# Mutating a minibinder against a bacterial HTH luxR-type protein

The target is a bacterial HTH luxR-type domain-containing protein.

Target sequence: MQYKNKLKHINIKNGILLLAEKFNLTLSEKKVIYYIAAGLSVKSCSNLLDRNIKTISTQKRSAYRKMAITTDVELIHLMLTEFSISIEIT

Starting minibinder: SKVEEILKLIEGFEEFVEYVIEEVKEILEDIGEDDEELKEDVVVSGAENLRIGYFILLEKAAKILQ

Backbone model:
């Protein structure tokens, strides 16, 4: 039975939510970062969230400022660091 | 040890890959049947993000081995 794998999936999703809480992201910022972390472009986020592209870009920039990063690559670095730490805790 | 550090990086990357694949699948389920351009964009963007994560993994592993 794959109980351990089910717990890993829950922890991964919770890890991203905890990152948002750690840096005091608003609900809107969290939703944008959630999609950007999965690889989606600002244009794709705009279509999926039904928000203007300029609004998505502003929310992304605001979230990145709170996380003290400037690029998508830096976001992936931060995620990989958080995931590596989570594995040690189990 | 260096081996243990690299194994932890690989496991973290595996979790990242799992996250991207599962989220892309969920997003594709939410997209309407007629929006093939958006579906293709989501898949291509997810793959690009996996490629970036892989290069970051290689960079981190190289630093550990040096």
């Amino acid at each position: 039975m794959q109980y351990k794998n089910k717990l890993k999936h829950i922890n991964i999703k919770n890890g991203i939510l905890l990152l948002a809480e750690k840096f005091n992201l608003t609900l809107s910022e969290k939703k944008v970062i959630y999609y950007i972390a999965a690889g989606l472009s600002v244009k794709s986020c705009s279509n999926l969230l039904d928000r203007n592209i300029k609004t998505i870009s502003t929310q992304k920039r605001s979230a990145y400022r709170k996380m003290a990063i400037t690029t998508d690559v830096e976001l992936i670095h931060l995620m990989l660091t958080e995931f590596s730490i989570s594995i040690e805790i189990t | 040890s260096k081996v243990e550090e690299i194994l932890k990086l690989i496991e973290g990357f595996e979790e990242f890959v799992e996250y991207v694949i599962e989220e892309v699948k969920e997003i594709l389920e939410d997209i309407g049947e007629d929006d093939e351009e958006l579906k293709e964009d989501v898949v291509v963007s997810g793959a690009e993000n996996l490629r970036i994560g892989y290069f970051i993994l290689l960079e981190k592993a190289a630093k550990i081995l040096q």

All structures and binding outcomes here are computed, not measured.

## Trial 1: Y19V+E23F+E59N

Y19V+E23F+E59N is predicted to impair binding relative to the starting design, the first baseline. On binder helix 1, Y19 lies against target I12, I16, Y34, A37, A38 and M79, and E23 hydrogen-bonds to target Y34. Binder E59 has no stable partner. Valine may underfill the Y19 site, but the mutant cannot be placed reliably and no mutation is isolated.

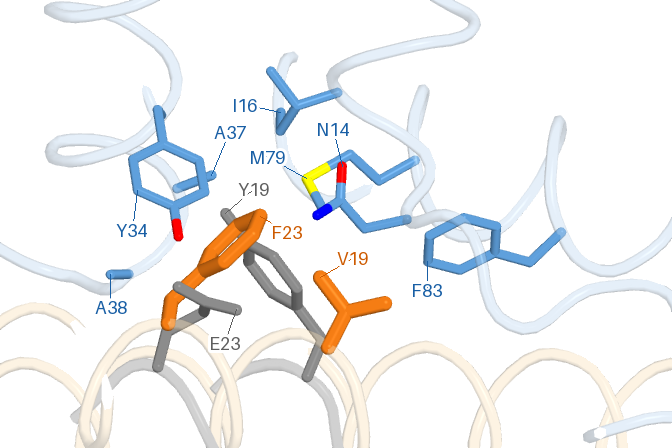
Y19V+E23F near target I16, Y34, A38 and M79, with old side chains gray, new ones orange and target residues blue. Each close-up shows one of several predicted models, with close polar atoms joined by dashes; some don't hold up in repeat predictions, and the text doesn't count them.

## Trial 2: F16I

Predicted affinity decreases with F16I. The helix 1 phenylalanine sits in a hydrophobic patch of target I76, M79, L80 and F83. No dependable complex emerges with isoleucine, whose shorter, branched side chain probably covers this patch less well.

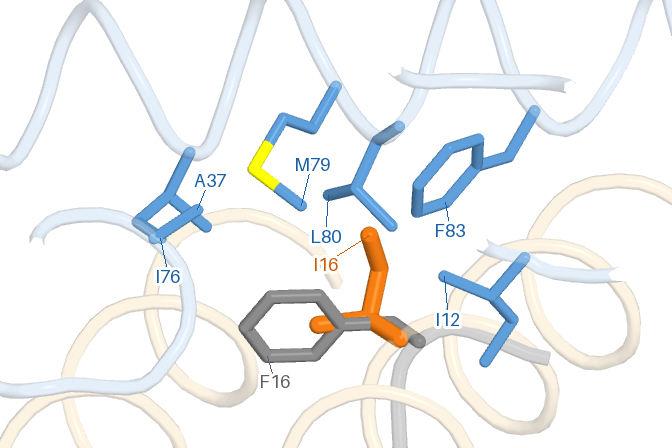
F16I beside target I76, M79, L80 and F83.

## Trial 3: K60L

The predicted effect of K60L is negative. On helix 2, K60 rests against target H77, while the leucine's placement is uncertain. A polar side chain may suit this histidine better.

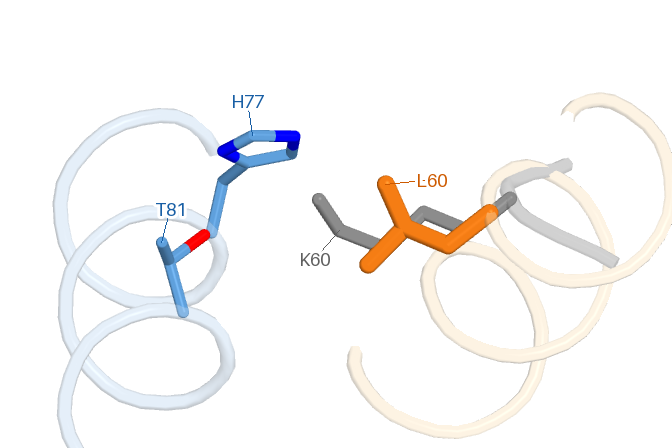
K60L with target H77 and T81.

## Trial 4: E23Y

E23Y comes out behind in the prediction. Binder E23 touches target Y34 and A38 and hydrogen-bonds to the former. A bulky ring may disrupt that arrangement, although the mutant's binding mode is unresolved.

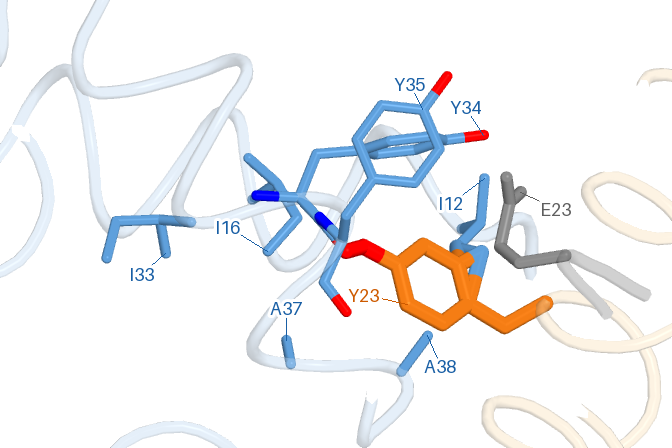
E23Y near target Y34, Y35 and A38.

## Trial 5: G12V+E22Y+I52M

G12V+E22Y+I52M is expected to be a weaker binder. In the baseline, G12 grazes target L80, F83, S84 and I87, E22 hydrogen-bonds to target H9, and I52 meets target V73 and I76. With three sites changed and no trustworthy structure, the cause stays open.

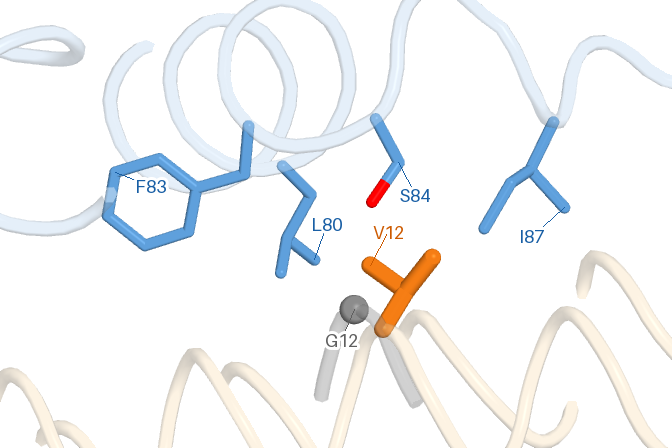
G12V facing target L80, F83, S84 and I87.

## Trial 6: G53F

G53F is predicted to impair binding. This helix 2 glycine only brushes target I76 and L80. The gap may be too narrow for a phenyl ring, though the modelled complex is too uncertain to show it.

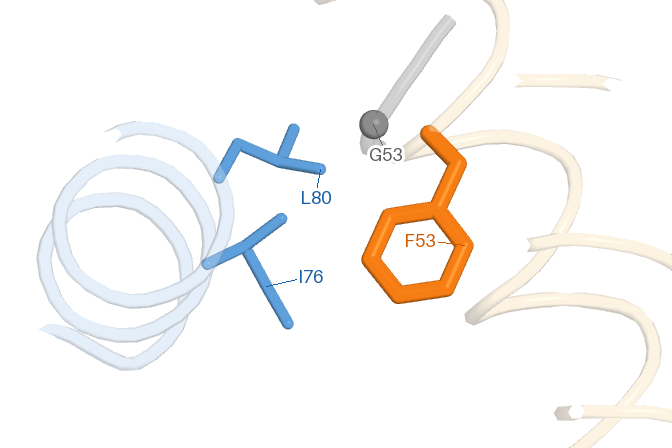
G53F beside target I76 and L80.

## Trial 7: E22D

E22D leaves predicted affinity about the same, and the baseline stays. The shorter aspartate gives up the hydrogen bond and packing with target H9, suggesting that this contact contributes little.

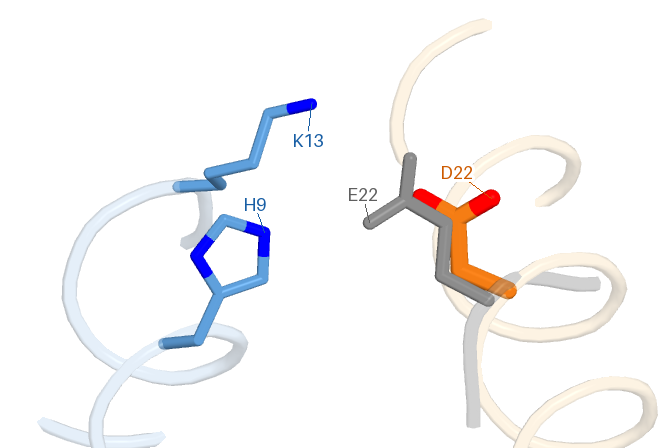
E22D with target H9 and K13.

## Trial 8: E11I+G12V+S45G

Predicted affinity increases greatly with E11I+G12V+S45G, which becomes the baseline. Binder I11 keeps the contact with target I87 and adds target L7. V12 nestles against target L80, F83, S84 and I87, which glycine hardly reaches. On helix 2, G45 loosens the contact with target G39. Binder K8 loses its salt bridge to target E88 but gains I89.

Burying more hydrophobic surface at positions 11 and 12 plausibly explains the gain, though no mutation is isolated. G12V also appears in trial 5, so its companions evidently matter.

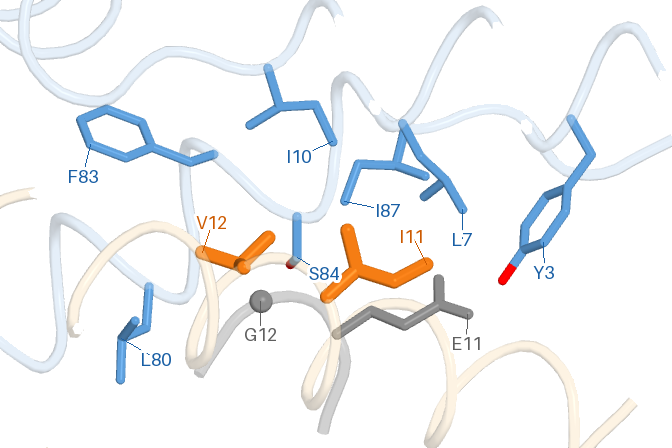
E11I+G12V among target L7, L80, F83, S84 and I87.

## Trial 9: F13W+E37R

F13W+E37R comes out behind the new baseline in the prediction. Binder F13 and E37 only skim target L80 and K43, respectively, and neither replacement finds a lasting partner. The cost may be indirect, since V12 loses target L80 and Y19 loses target A37.

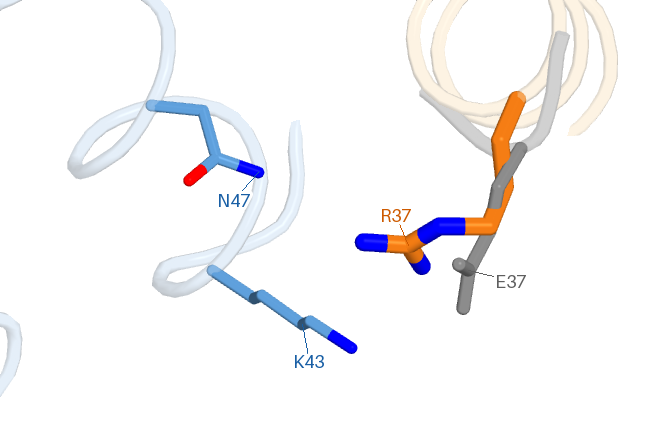
E37R near target K43 and N47.

## Trial 10: K8M+G46A

For K8M+G46A, the predicted effect is negative. Methionine still touches target I87 but lacks the lysine's hydrogen bond to that backbone and its contact with target I89. A46, like glycine, makes only glancing contact with target A38 and G39, yet nearby binder D41 and N49 lose hydrogen bonds. The added methyl may nudge helix 2, though either mutation could be responsible.

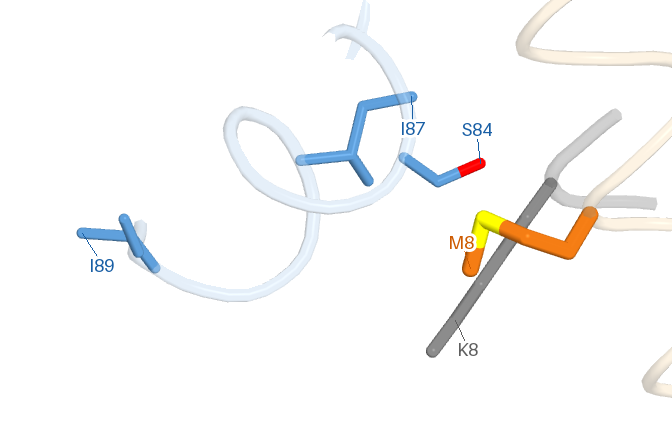
K8M beside target S84, I87 and I89.

## Trial 11: I27W+G46V+I56H

Predicted affinity decreases sharply with I27W+G46V+I56H. In the baseline, I27 fits against target Y35, L40 and L48, and I56 against target I76, H77 and L80. Tryptophan may overfill the first site, histidine brings polarity to the second, and V46 may crowd target A38 and G39. No credible complex is available to distinguish these explanations.

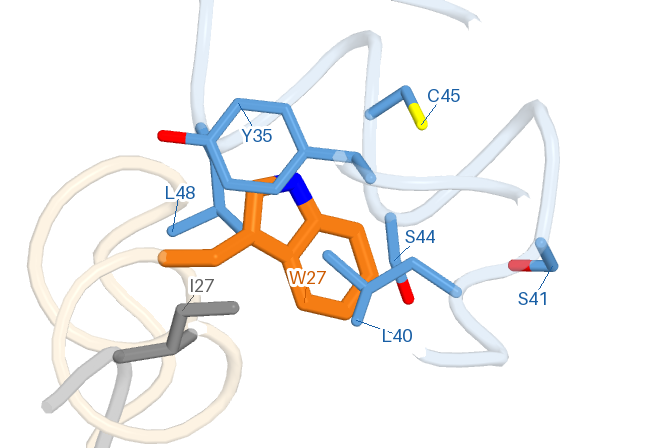
I27W, overlaid on the baseline's pose, near target Y35, L40 and L48.

## Trial 12: K8R+E23R+I52F

K8R+E23R+I52F is expected to bind more weakly. Binder R8 lets go of target I87 and I89, while F52 retains target V73 and I76. R23 still hydrogen-bonds to target Y34 but loses the salt bridge that E23 makes with target K13 in this baseline. The losses at positions 8 and 23 probably outweigh a new salt bridge between binder E18 and target K8.

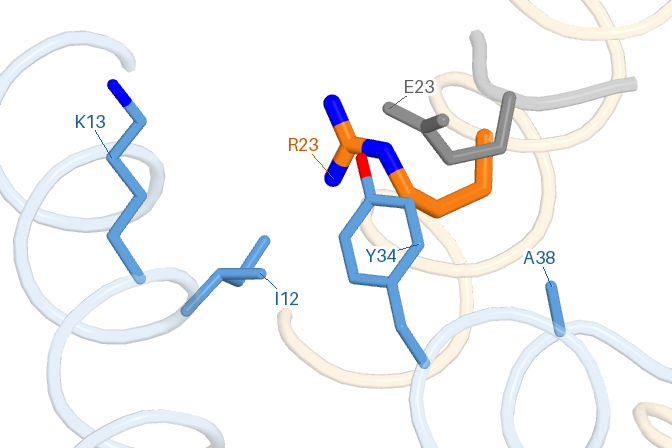
E23R with target K13, Y34 and A38.

## Trial 13: E4G+V12F+L38P

E4G+V12F+L38P is predicted to impair binding. Binder position 4 remains peripheral. F12 reaches target I12, I76 and M79 but leaves S84 and I87, and P38 loses the leucine's contacts with target S44 and N47. Glycine and proline both tend to destabilize helices, so the larger ring is not necessarily the cause.

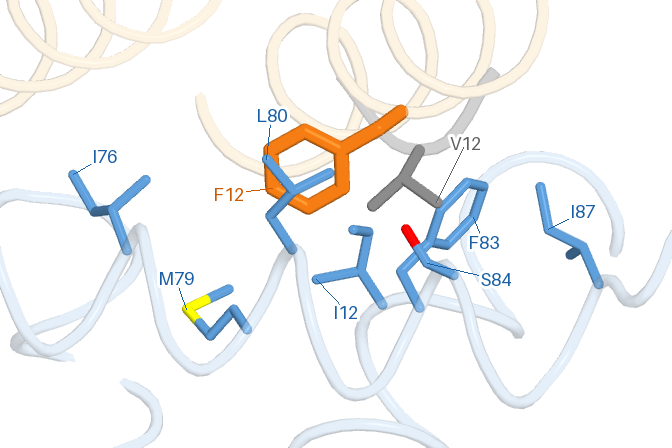
V12F among target I12, I76, M79, L80 and F83.

## Trial 14: F16I+D41N+G53P

The predicted effect of F16I+D41N+G53P is strongly negative. Binder position 16 trades target I76 and M79 for I12 and L80, and N41 loses the aspartate's hydrogen bonds to target S41 and S44. P53 touches target I76 but may distort helix 2. F16I is already unfavorable alone in trial 2, and the other mutations plausibly compound it.

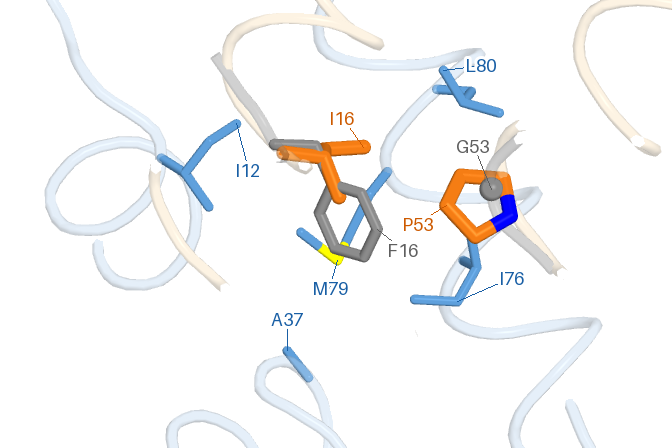
F16I+G53P near target I12, I76, M79 and L80.

## Trial 15: L38W

L38W is predicted to improve binding and joins the baseline. On helix 2, leucine lies against target S44 and N47. Tryptophan keeps N47, reaches target L48 and hydrogen-bonds to S44. Its broad ring and NH donor appear to suit this partly polar surface.

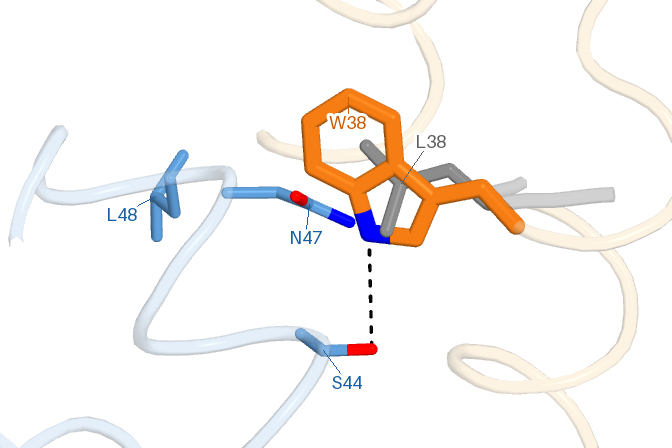
L38W against target S44, N47 and L48.

## Trial 16: Y19F+K60E

Y19F+K60E comes out ahead in the prediction and is kept. F19 preserves the ring's contacts with target I12, K13, I16, Y34, A37 and A38, so the lost hydrogen bond to the Y34 backbone seems dispensable. E60 still touches target H77 and T81, but hydrogen-bonds to H77, whereas lysine bonds to T81. The gain could come from no longer burying a hydroxyl, from the histidine pairing, or from both.

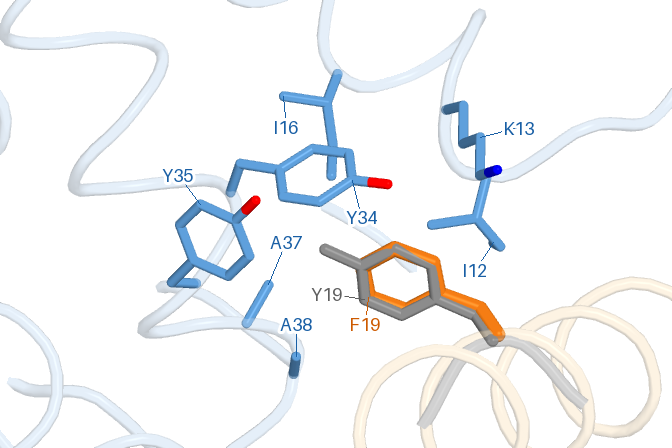
Y19F among target I12, K13, I16, Y34, A37 and A38.

## The final design

The best design carries E11I+G12V+Y19F+L38W+S45G+K60E. Its interface is modelled with confidence, and it is expected to be a much stronger binder than the start.

Final sequence: SKVEEILKLIIVFEEFVEFVIEEVKEILEDIGEDDEEWKEDVVVGGAENLRIGYFILLEEAAKILQ

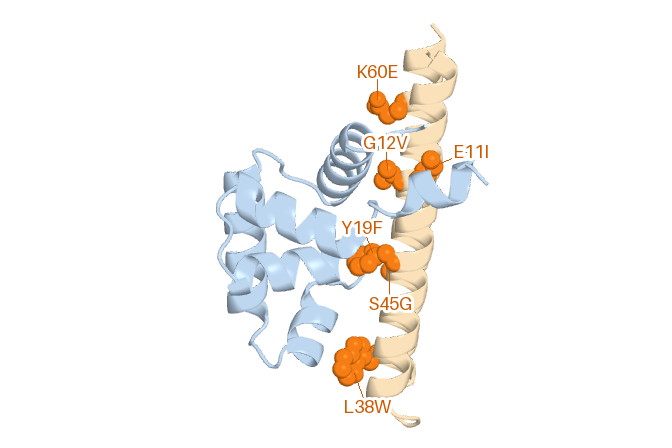
The final complex, with the target pale blue, the binder pale orange and the mutated side chains as orange spheres.

## What this target wants from a binder

On helix 1, the predictions favor a hydrophobic face: I11 and V12 together near target I87, phenylalanine at 16 against target I76, M79 and L80, and an aromatic ring at 19 beside target I16 and Y34. On helix 2, they favor tryptophan at 38. Binder I27, I52 and I56 complete the packing, though their replacements are tested only in combinations.

The favored polar contacts are binder K8 with the target I87 backbone, E23 with target K13 and Y34, D41 with target S41 and S44, and E60 with target H77. Binder N49, never mutated, bonds to the target backbone at I36 and A37.

The predictions argue against isoleucine at 16, tyrosine at 23, phenylalanine at 53 and leucine at 60. Less directly, combined mutations discourage shrinking position 19, reversing the charge at 23, enlarging G46 and placing proline in helix 2.